The target is a thioesterase domain-containing protein from Gemmiger, possibly just one domain of it.

Target sequence: MQTKDQMAGEQLQRLEQESGFMTHNGIQAVYCGEDRAVVQAQVGPNALNCHGTAHGGFLFSLADNCAGLLALADGCSYVTLDASFHFLRAAKPGDMVTATATPVRRGRTVLVERVELTGPDGREMAEGTFTMYRVSSEPPARLR

Starting minibinder sequence: MASLEGAERAVEFMREVIEKIEAGDITLKELRRRLKGVLNAASGMRELQMELIAVAGDAEDPENLPEILEKARGILEKLEAEAERLRAAQ

Backbone model:
């Protein structure tokens, strides 16, 4: 793992604190490098579905946030174009859920990523494939 | 924020990892899964989580197991210290 190709802790904290979505949902940016990104969030009461487990939308948004973080390592601006996602195991209130994004293919305009969500004990909660579309060769304005 | 419960769980999980490596009783796939469990439990301990991510990256090659064991022992000491710090703060 190349350390000079990863974001510093200060950059990750600033990205967290300046994102209303991350602060509102308690999403923490743990790591971001060219080879992977990692985020975490605890399943809070506002993230529950009518069955009392983590809402699928909450889990998907954590995965999408992780995919976006990995895309930032390119130094370009991306948006999510498409995703296929599978919910494999319910997350309970209070569970910490960890998302890990890894690149599948880096094209000139399109970045395809795999995202895995894991829960307590490292068991897989969800997984999917995200297609990120490059909308600019410059980093997002909020990070400049 | 780090919690005492998370830190204590991370300690427990990492002790299990070390035990299994020492016994020669772990596949790389299981090692990676278990390290993800430690990473999950260590929420709020960003510096330690970064070390865990690096160790998990090394778990792609069985020839790295001796180095992984040494790093895991170092991480366990830090996790134990953090659990003690959190316990004292309550």
């Amino acid at each position: 793992m190349q350390t000079k190709d990863q974001m510093a802790g200060e950059q990750l904290q600033r990205l967290e604190q300046e994102s209303g979505f991350m602060t509102h949902n308690g999403i923490q940016a743990v790591y971001c490098g060219e080879d992977r990104a990692v985020v975490q969030a605890q399943v809070g009461p506002n993230a529950l579905n009518c069955h009392g487990t983590a809402h699928g939308g909450f889990l998907f948004s954590l995965a999408d946030n992780c995919a976006g973080l990995l895309a930032l390592a390119d130094g370009c601006s991306y948006v999510t174009l498409d995703a296929s996602f599978h919910f494999l195991r319910a997350a309970k209130p209070g569970d910490m859920v960890t998302a890990t994004a890894t690149p599948v293919r880096r094209g000139r305009t399109v970045l395809v990523e795999r995202v895995e969500l894991t829960g307590p004990d490292g068991r897989e909660m969800a997984e999917g494939t995200f297609t990120m579309y490059r909308v600019s060769s410059e980093p997002p304005a909020r990070l400049r | 924020m780090a919690s005492l419960e998370g830190a204590e769980r991370a300690v427990e999980f990492m002790r299990e990892v070390i035990e299994k490596i020492e016994a020669g009783d772990i596949t790389l796939k299981e090692l990676r899964r278990r390290l993800k469990g430690v990473l999950n439990a260590a929420s709020g301990m960003r510096e330690l989580q970064m070390e865990l991510i690096a160790v998990a990256g090394d778990a792609e090659d069985p020839e790295n197991l001796p180095e992984i064991l040494e790093k895991a022992r170092g991480i366990l000491e830090k996790l134990e210290a953090e659990a003690e710090r959190l316990r004292a703060a309550q």

Every structure and outcome here is a computed prediction of the interface, and none comes from a laboratory measurement.

What does R46M do to the starting design, whose Arg46, on helix 3, forms a salt bridge with the target's Glu16 and a hydrogen bond to the backbone of its Ala29? It causes a large predicted loss, and the variant cannot be placed reliably on the target. Methionine is long like arginine but has neither a charge nor a side-chain hydrogen bond donor, so the polar tip probably matters. The starting design remains the current lead.

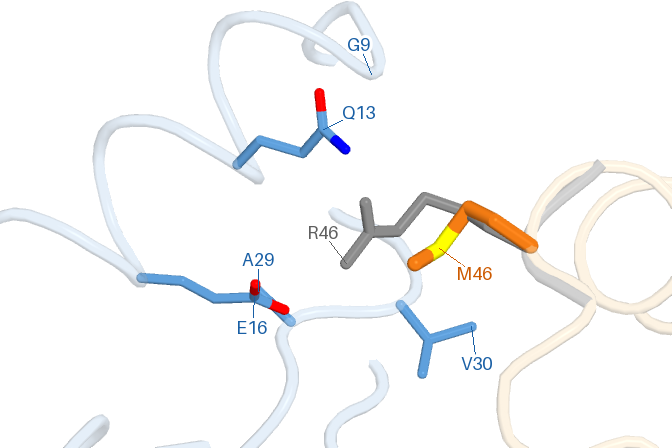
R46M overlaid on the earlier design's pose near Glu16, Ala29 and Val30, with the old side chain gray, the new one orange and target residues blue. Only one of the repeated predictions is pictured each time, with dashes for its possible hydrogen bonds; some don't hold up in repeat predictions, and the text doesn't count them.

Also on helix 3, Ile53 rests against the target's Tyr31 and Val38, so how does I53Q fare? Predicted affinity decreases, and the variant is dropped. Glutamine keeps the Tyr31 contact and hydrogen bonds to the target's Arg36, but it leaves Val38, while the binder's Ser43 loses its hydrogen bond to the target's Gln40. Polar contacts seem a poor trade for hydrophobic packing here.

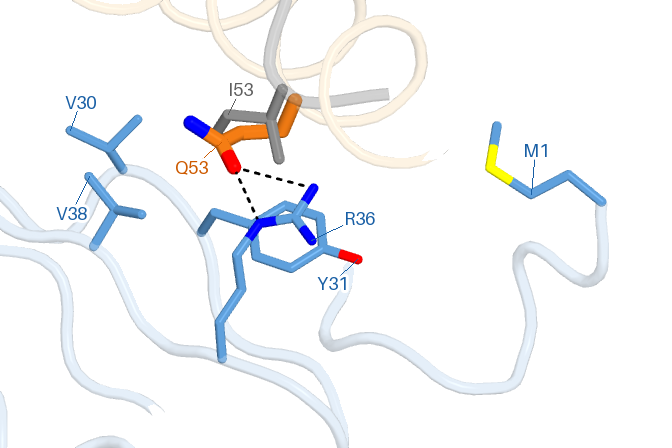
I53Q beside the target's Tyr31, Arg36 and Val38.

What follows from M50V, given that Met50, one helical turn away, only grazes the target's Val30? The result is a predicted gain, and this variant becomes the current lead. Val50 sits against the target's Tyr31, although the backbone of the binder's Leu39 loses a hydrogen bond to the target's Gln40. A compact, branched side chain may fit the aromatic ring better than flexible methionine does.

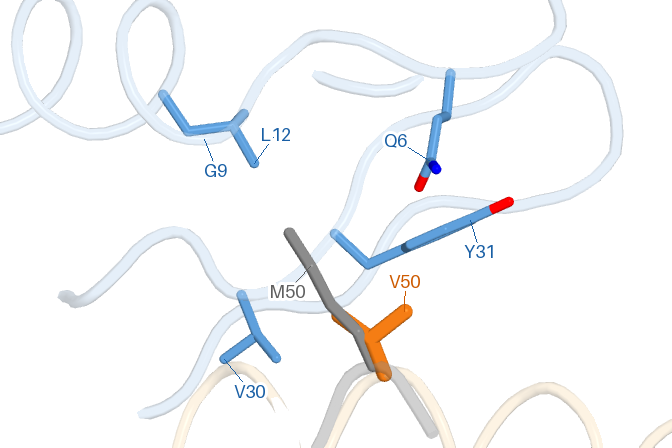
M50V with the target's Val30 and Tyr31.

How do R33H, N40L, Q49W and I53L work together? On helix 2, Arg33 hydrogen bonds to the backbone of the target's Asp121, and Asn40 to its Thr98 and Met96 backbone. On helix 3, Gln49 contacts the target's Val30 and Gln40, and Ile53 its Tyr31 and Val38. Predicted affinity falls steeply, leaving no dependable binding geometry, and the set is discarded. Leucine cannot reproduce asparagine's side-chain hydrogen bonds and tryptophan may crowd its site, but no single substitution can be blamed.

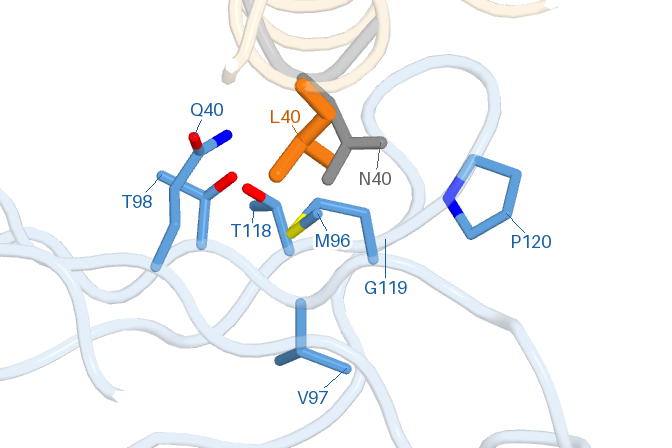
N40L superimposed on the earlier design's pose, near the target's Gln40, Met96 and Thr98.

Phe13, on helix 1, has no persistent target contact in the current lead, so what comes of F13K? Predicted affinity is essentially unchanged, and phenylalanine stays. Lys13 does form a salt bridge with the target's Asp121. Such a pair may earn little if water competes for both charges and a flexible side chain has to be held still.

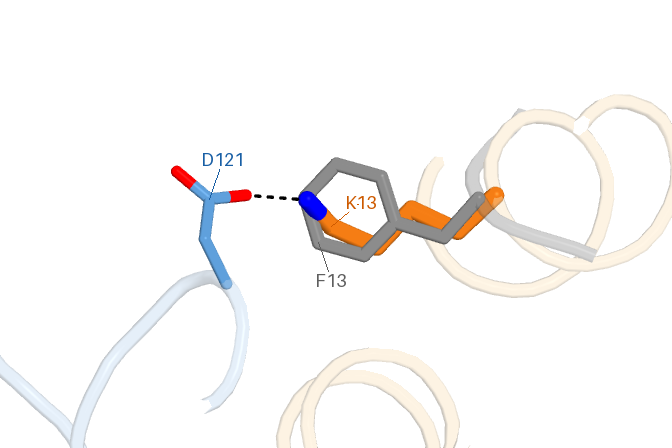
F13K and the target's Asp121.

What is the effect of G37A, where the glycine on helix 2 just brushes the target's Asp121 and Gly122? Predicted affinity increases, and the variant takes over as the current lead. Ala37 nestles against Asp121. Its methyl group probably fills a small gap beside this target loop, and alanine also favors a helix more than glycine does.

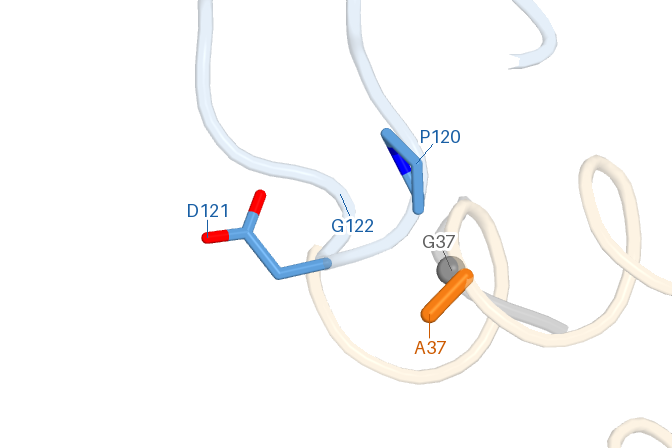
G37A next to the target's Pro120, Asp121 and Gly122.

What happens when M1N, R9K, R33K and Q49A are combined? The binder's Met1 and Arg9 lightly touch the target's Gln28 and Pro120, respectively. Arg33 hydrogen bonds to the target's Asp121 backbone and lies against Gly122 and the similarly charged Arg123, while Gln49 rests on its Val30 and hydrogen bonds to its Gln40.

The predicted loss is large, so none is kept. Asn1 still grazes Gln28, Lys9 has no lasting contact, Lys33 lacks the backbone hydrogen bond, and Ala49 hardly reaches Val30. The binder's Asn40 also leaves Pro120, though its Leu39 regains the bond to Gln40. The hydrogen bonds lost at 33 and 49 are plausible causes, and they show that keeping a charge, as lysine does, need not preserve a contact.

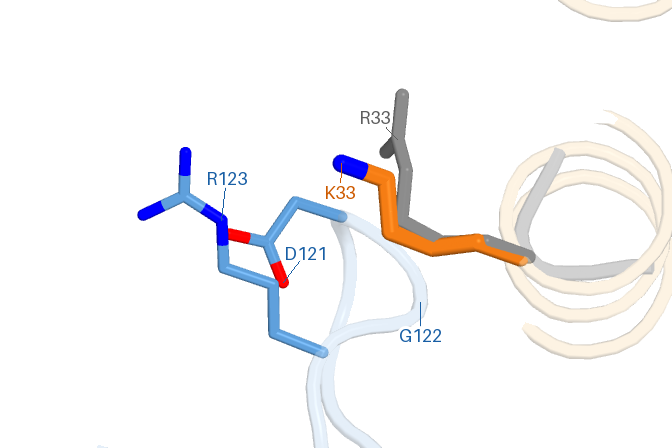
R33K alongside the target's Asp121, Gly122 and Arg123.

With the binder's Ala37 resting on the target's Asp121, what does A37L bring? Predicted affinity drops sharply, the model finds no convincing placement, and alanine is retained. Leucine is probably too large for the space between helix 2 and the target loop.

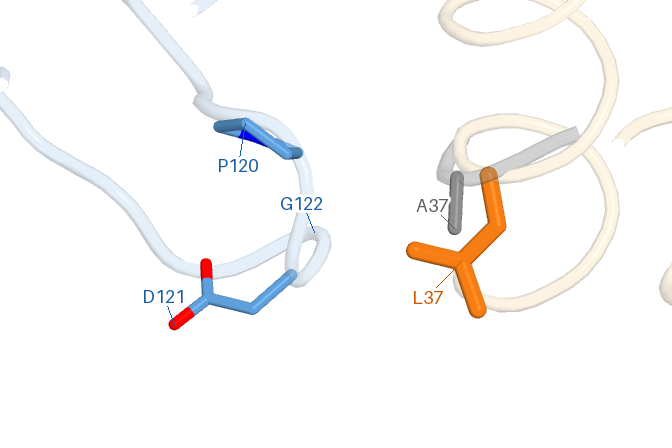
A37L with the target's Pro120, Asp121 and Gly122.

How does A37V, a smaller enlargement at that same Asp121 contact, compare with the current lead? It too is a predicted loss, though a milder one, and is set aside. Val37 still touches Asp121, but the binder's Asn40 loses its hydrogen bond to the target's Thr98. Valine may nudge the helix away, suggesting a gap that glycine underfills and anything beyond alanine overfills.

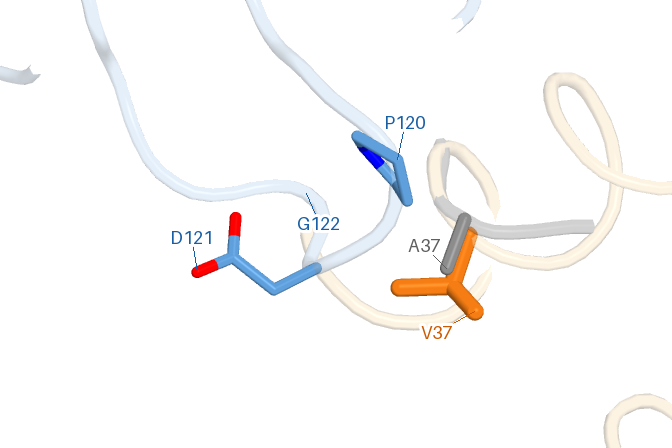
A37V facing the target loop from Pro120 to Gly122.

The binder's Asn40 now hydrogen bonds to the target's Thr98 and the backbones of Met96 and Gly119, and leans on Met96 and Pro120, so what does N40S do? Predicted affinity decreases, and asparagine stays. Ser40 keeps only the Met96 backbone bond, while the binder's Leu39 recovers its bond to the target's Gln40. A short hydroxyl side chain apparently cannot span the partners that an amide, both donor and acceptor, can reach.

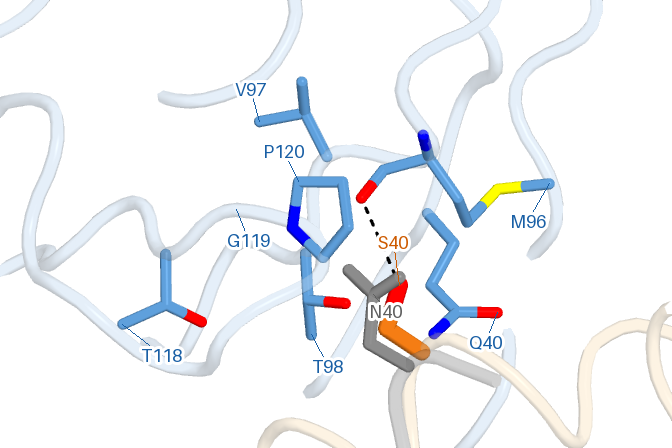
N40S among the target's Met96, Thr98, Gly119 and Pro120.

What results from R33N, N40L, R46N and V50M together? Arg33 holds the target's Asp121 backbone, Asn40 its Met96, Thr98 and Gly119, and Val50 its Tyr31. In this model of the current lead, Arg46 only skims the target around Ala29 and Val30. A large predicted loss follows, with no trustworthy arrangement of the complex, and the variant is rejected. It undoes the helpful valine and disturbs polar contacts on helix 2, so several causes are possible.

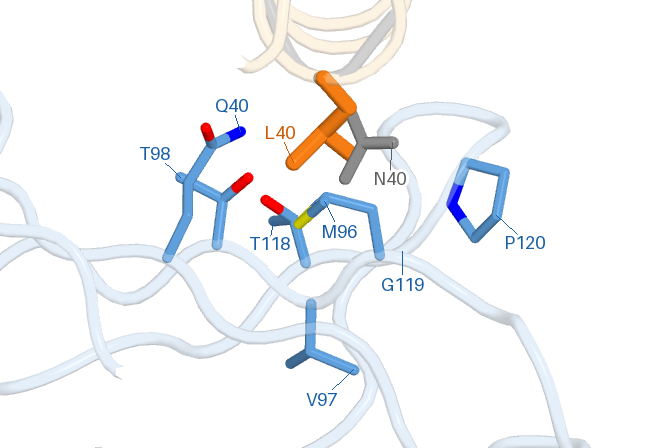
N40L placed on the earlier design's pose, near the target's Met96, Thr98 and Gly119.

How does the binder respond to F13K, R33H, A37Y and I53Y? Beforehand, Phe13 grazes the target's Pro120, Arg33 and Ala37 meet its Asp121, and Ile53 lies on its Tyr31 and Val38. Predicted affinity decreases greatly, no reliable complex emerges, and the current lead stands. F13K alone was neutral earlier, whereas tyrosine at 37 is bulkier than the leucine that fared badly. Crowding there is a reasonable suspect, though it is not tested separately.

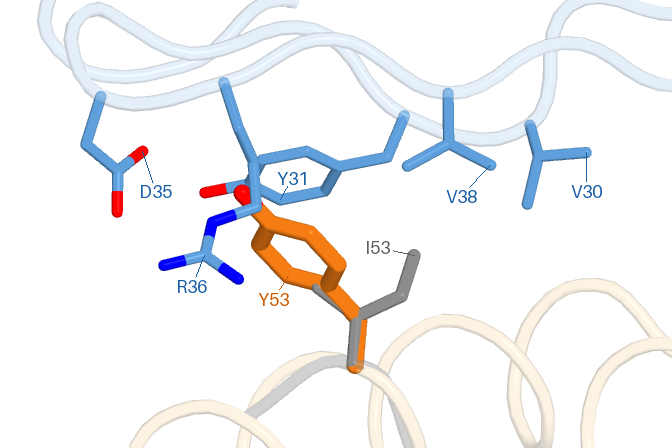
I53Y overlaid on the earlier design's pose, beside the target's Tyr31, Arg36 and Val38.

What about R9E, G24S, A37G and N40Y? Arg9 is in slight contact with the target's Pro120, and Gly24, in a binder loop, has no stable partner. Ala37 sits on the target's Asp121, and Asn40 bonds to its Met96, Thr98 and Gly119. The outcome is a large predicted loss with an uncertain binding position, so nothing is carried forward. The variant gives up the useful methyl at 37 and puts a large ring in place of a well-connected amide, and either could contribute.

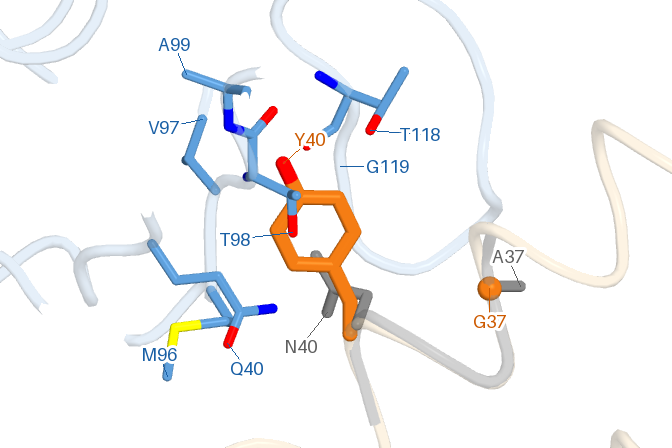
N40Y and A37G laid onto the earlier design's pose, with the target's Met96, Thr98 and Gly119.

What do V38A on helix 2 and E47R, G57P and D58K on helix 3 do, when none of the original residues touches the target consistently? Together they give a predicted gain and become part of the current lead. Only Pro57 makes a steady contact, against the target's Arg36. The binder's Ile53 now reaches Arg36 too, its Arg9 hydrogen bonds to the target's Pro120 backbone, and its Asn40 gains a backbone hydrogen bond with the target's Gln40. The binder may be seated a little differently, but the credit belongs to the group, since proline and the charge changes are never tried alone.

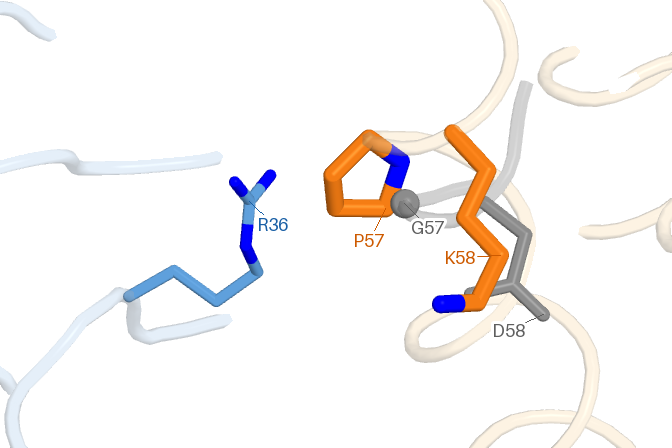
G57P and D58K with the target's Arg36.

How does a variant carrying F13K, A37G, L39F and K58E perform? Phe13 brushes the target's Pro120, Ala37 rests on its Asp121, Leu39 skims its Gln40 and Thr98, and Lys58 has no regular partner. Predicted affinity goes down, and the variant is not kept. Phe39 spreads over the target's Val30, Val38 and Thr98, Lys13 pairs with Asp121, and the binder's Ser43 gains a backbone bond with Gln40. However, Gly37 scarcely meets the loop, and the newly gained hydrogen bonds of Arg9 and Asn40 disappear. Those losses may outweigh the additions, leaving the value of Phe39 itself unknown.

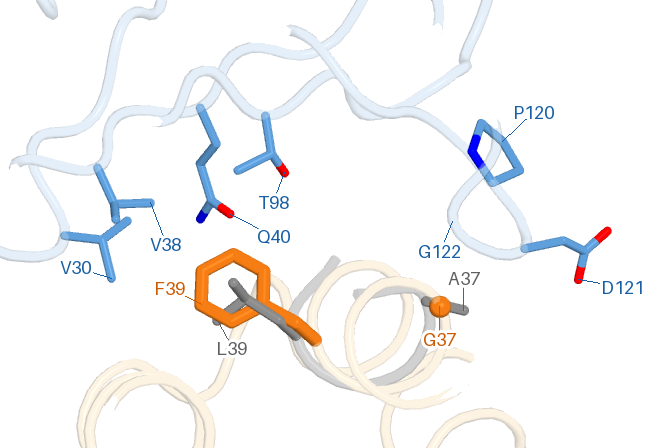
L39F and A37G with the target's Val30, Val38, Thr98 and Asp121.

Where do F13S, R33L, V50A and P57H take the design? Phe13 is at the edge of the target's Pro120, Arg33 bonds to its Asp121 backbone, Val50 touches its Tyr31, and Pro57 its Arg36. They produce a predicted loss, and the current lead holds. Ser13 has no steady contact, and Leu33 lies against Gly122 and Arg123 without the hydrogen bond. Ala50 still meets Tyr31, His57 adds a hydrogen bond to Arg36, and the binder's Ser43 gains one to the target's Gln28. The missing bond at 33 and the smaller side chain at 50 are possible explanations.

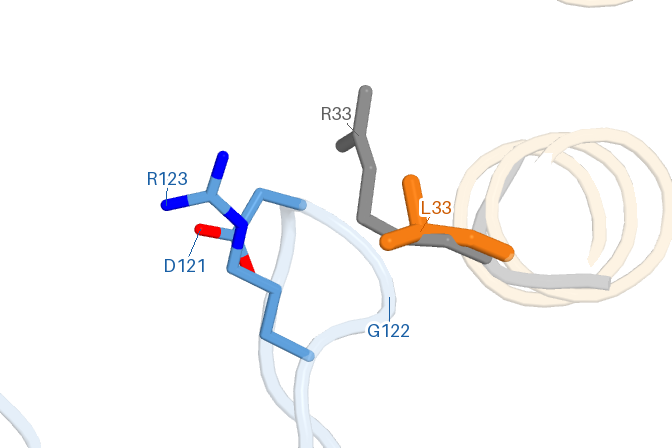
R33L near the target's Asp121, Gly122 and Arg123.

What does F13I change, given Phe13's faint contact with the target's Pro120? Predicted affinity stays about level, and the substitution is not adopted. Ile13 has no persistent partner. The binder's Arg46 shifts its hydrogen bond from the target's Ala29 backbone to that of Val30, and Asn40 loses its backbone bond with the target's Gln40. With lysine also neutral, position 13 appears peripheral.

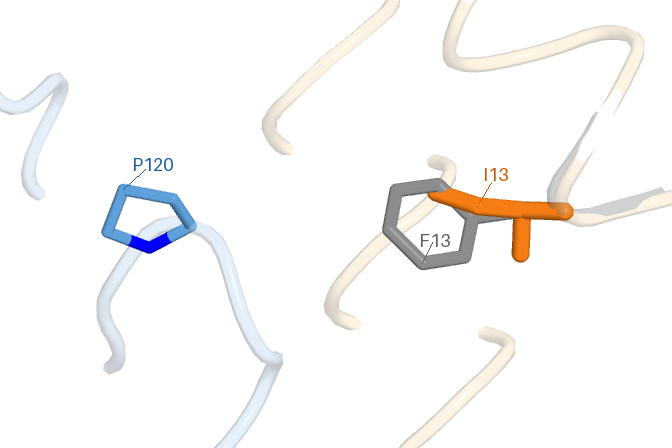
F13I and the target's Pro120.

The best design overall carries G37A, V38A, E47R, M50V, G57P and D58K. It shows a large predicted gain over the start and has a confidently modelled interface.

Final sequence: MASLEGAERAVEFMREVIEKIEAGDITLKELRRRLKAALNAASGMRRLQVELIAVAPKAEDPENLPEILEKARGILEKLEAEAERLRAAQ

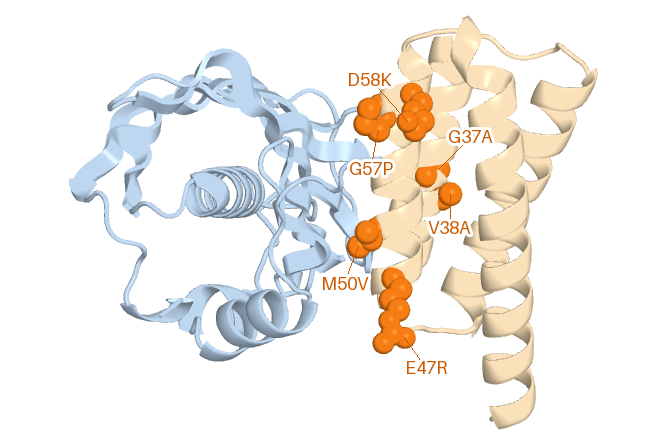
The whole final complex, with the target pale blue, the binder pale orange and side chains that differ from the start as orange spheres.

The predictions favor a binder whose helix 2 meets the target's strands and loop with small or precisely placed polar side chains. Position 37 suits alanine against the target's Asp121, and position 40 suits asparagine, bonding to its Thr98 and Met96 backbone. Arg33 holds the Asp121 backbone, though it was only ever replaced in combinations. Lys36 pairs with the target's Glu116 and Ser43 bonds to its Gln40, both untested, while Arg9 on helix 1 reaches its Pro120 backbone.

On helix 3, the predictions favor arginine at 46, facing the target's Glu16 and Ala29, although those contacts vary between models. Compact hydrophobic residues, Val50 and Ile53, suit the surface around the target's Tyr31 and Val38. Gln49, against its Val30 and Gln40, and Pro57, against its Arg36, are supported only by grouped substitutions.

The changes to avoid are enlarging position 37 beyond alanine, shortening Asn40, trading Arg46 for a nonpolar side chain and making position 53 polar. An extra salt bridge or hydrogen bond does not by itself raise predicted affinity, and the favored designs add close packing while keeping the main polar contacts.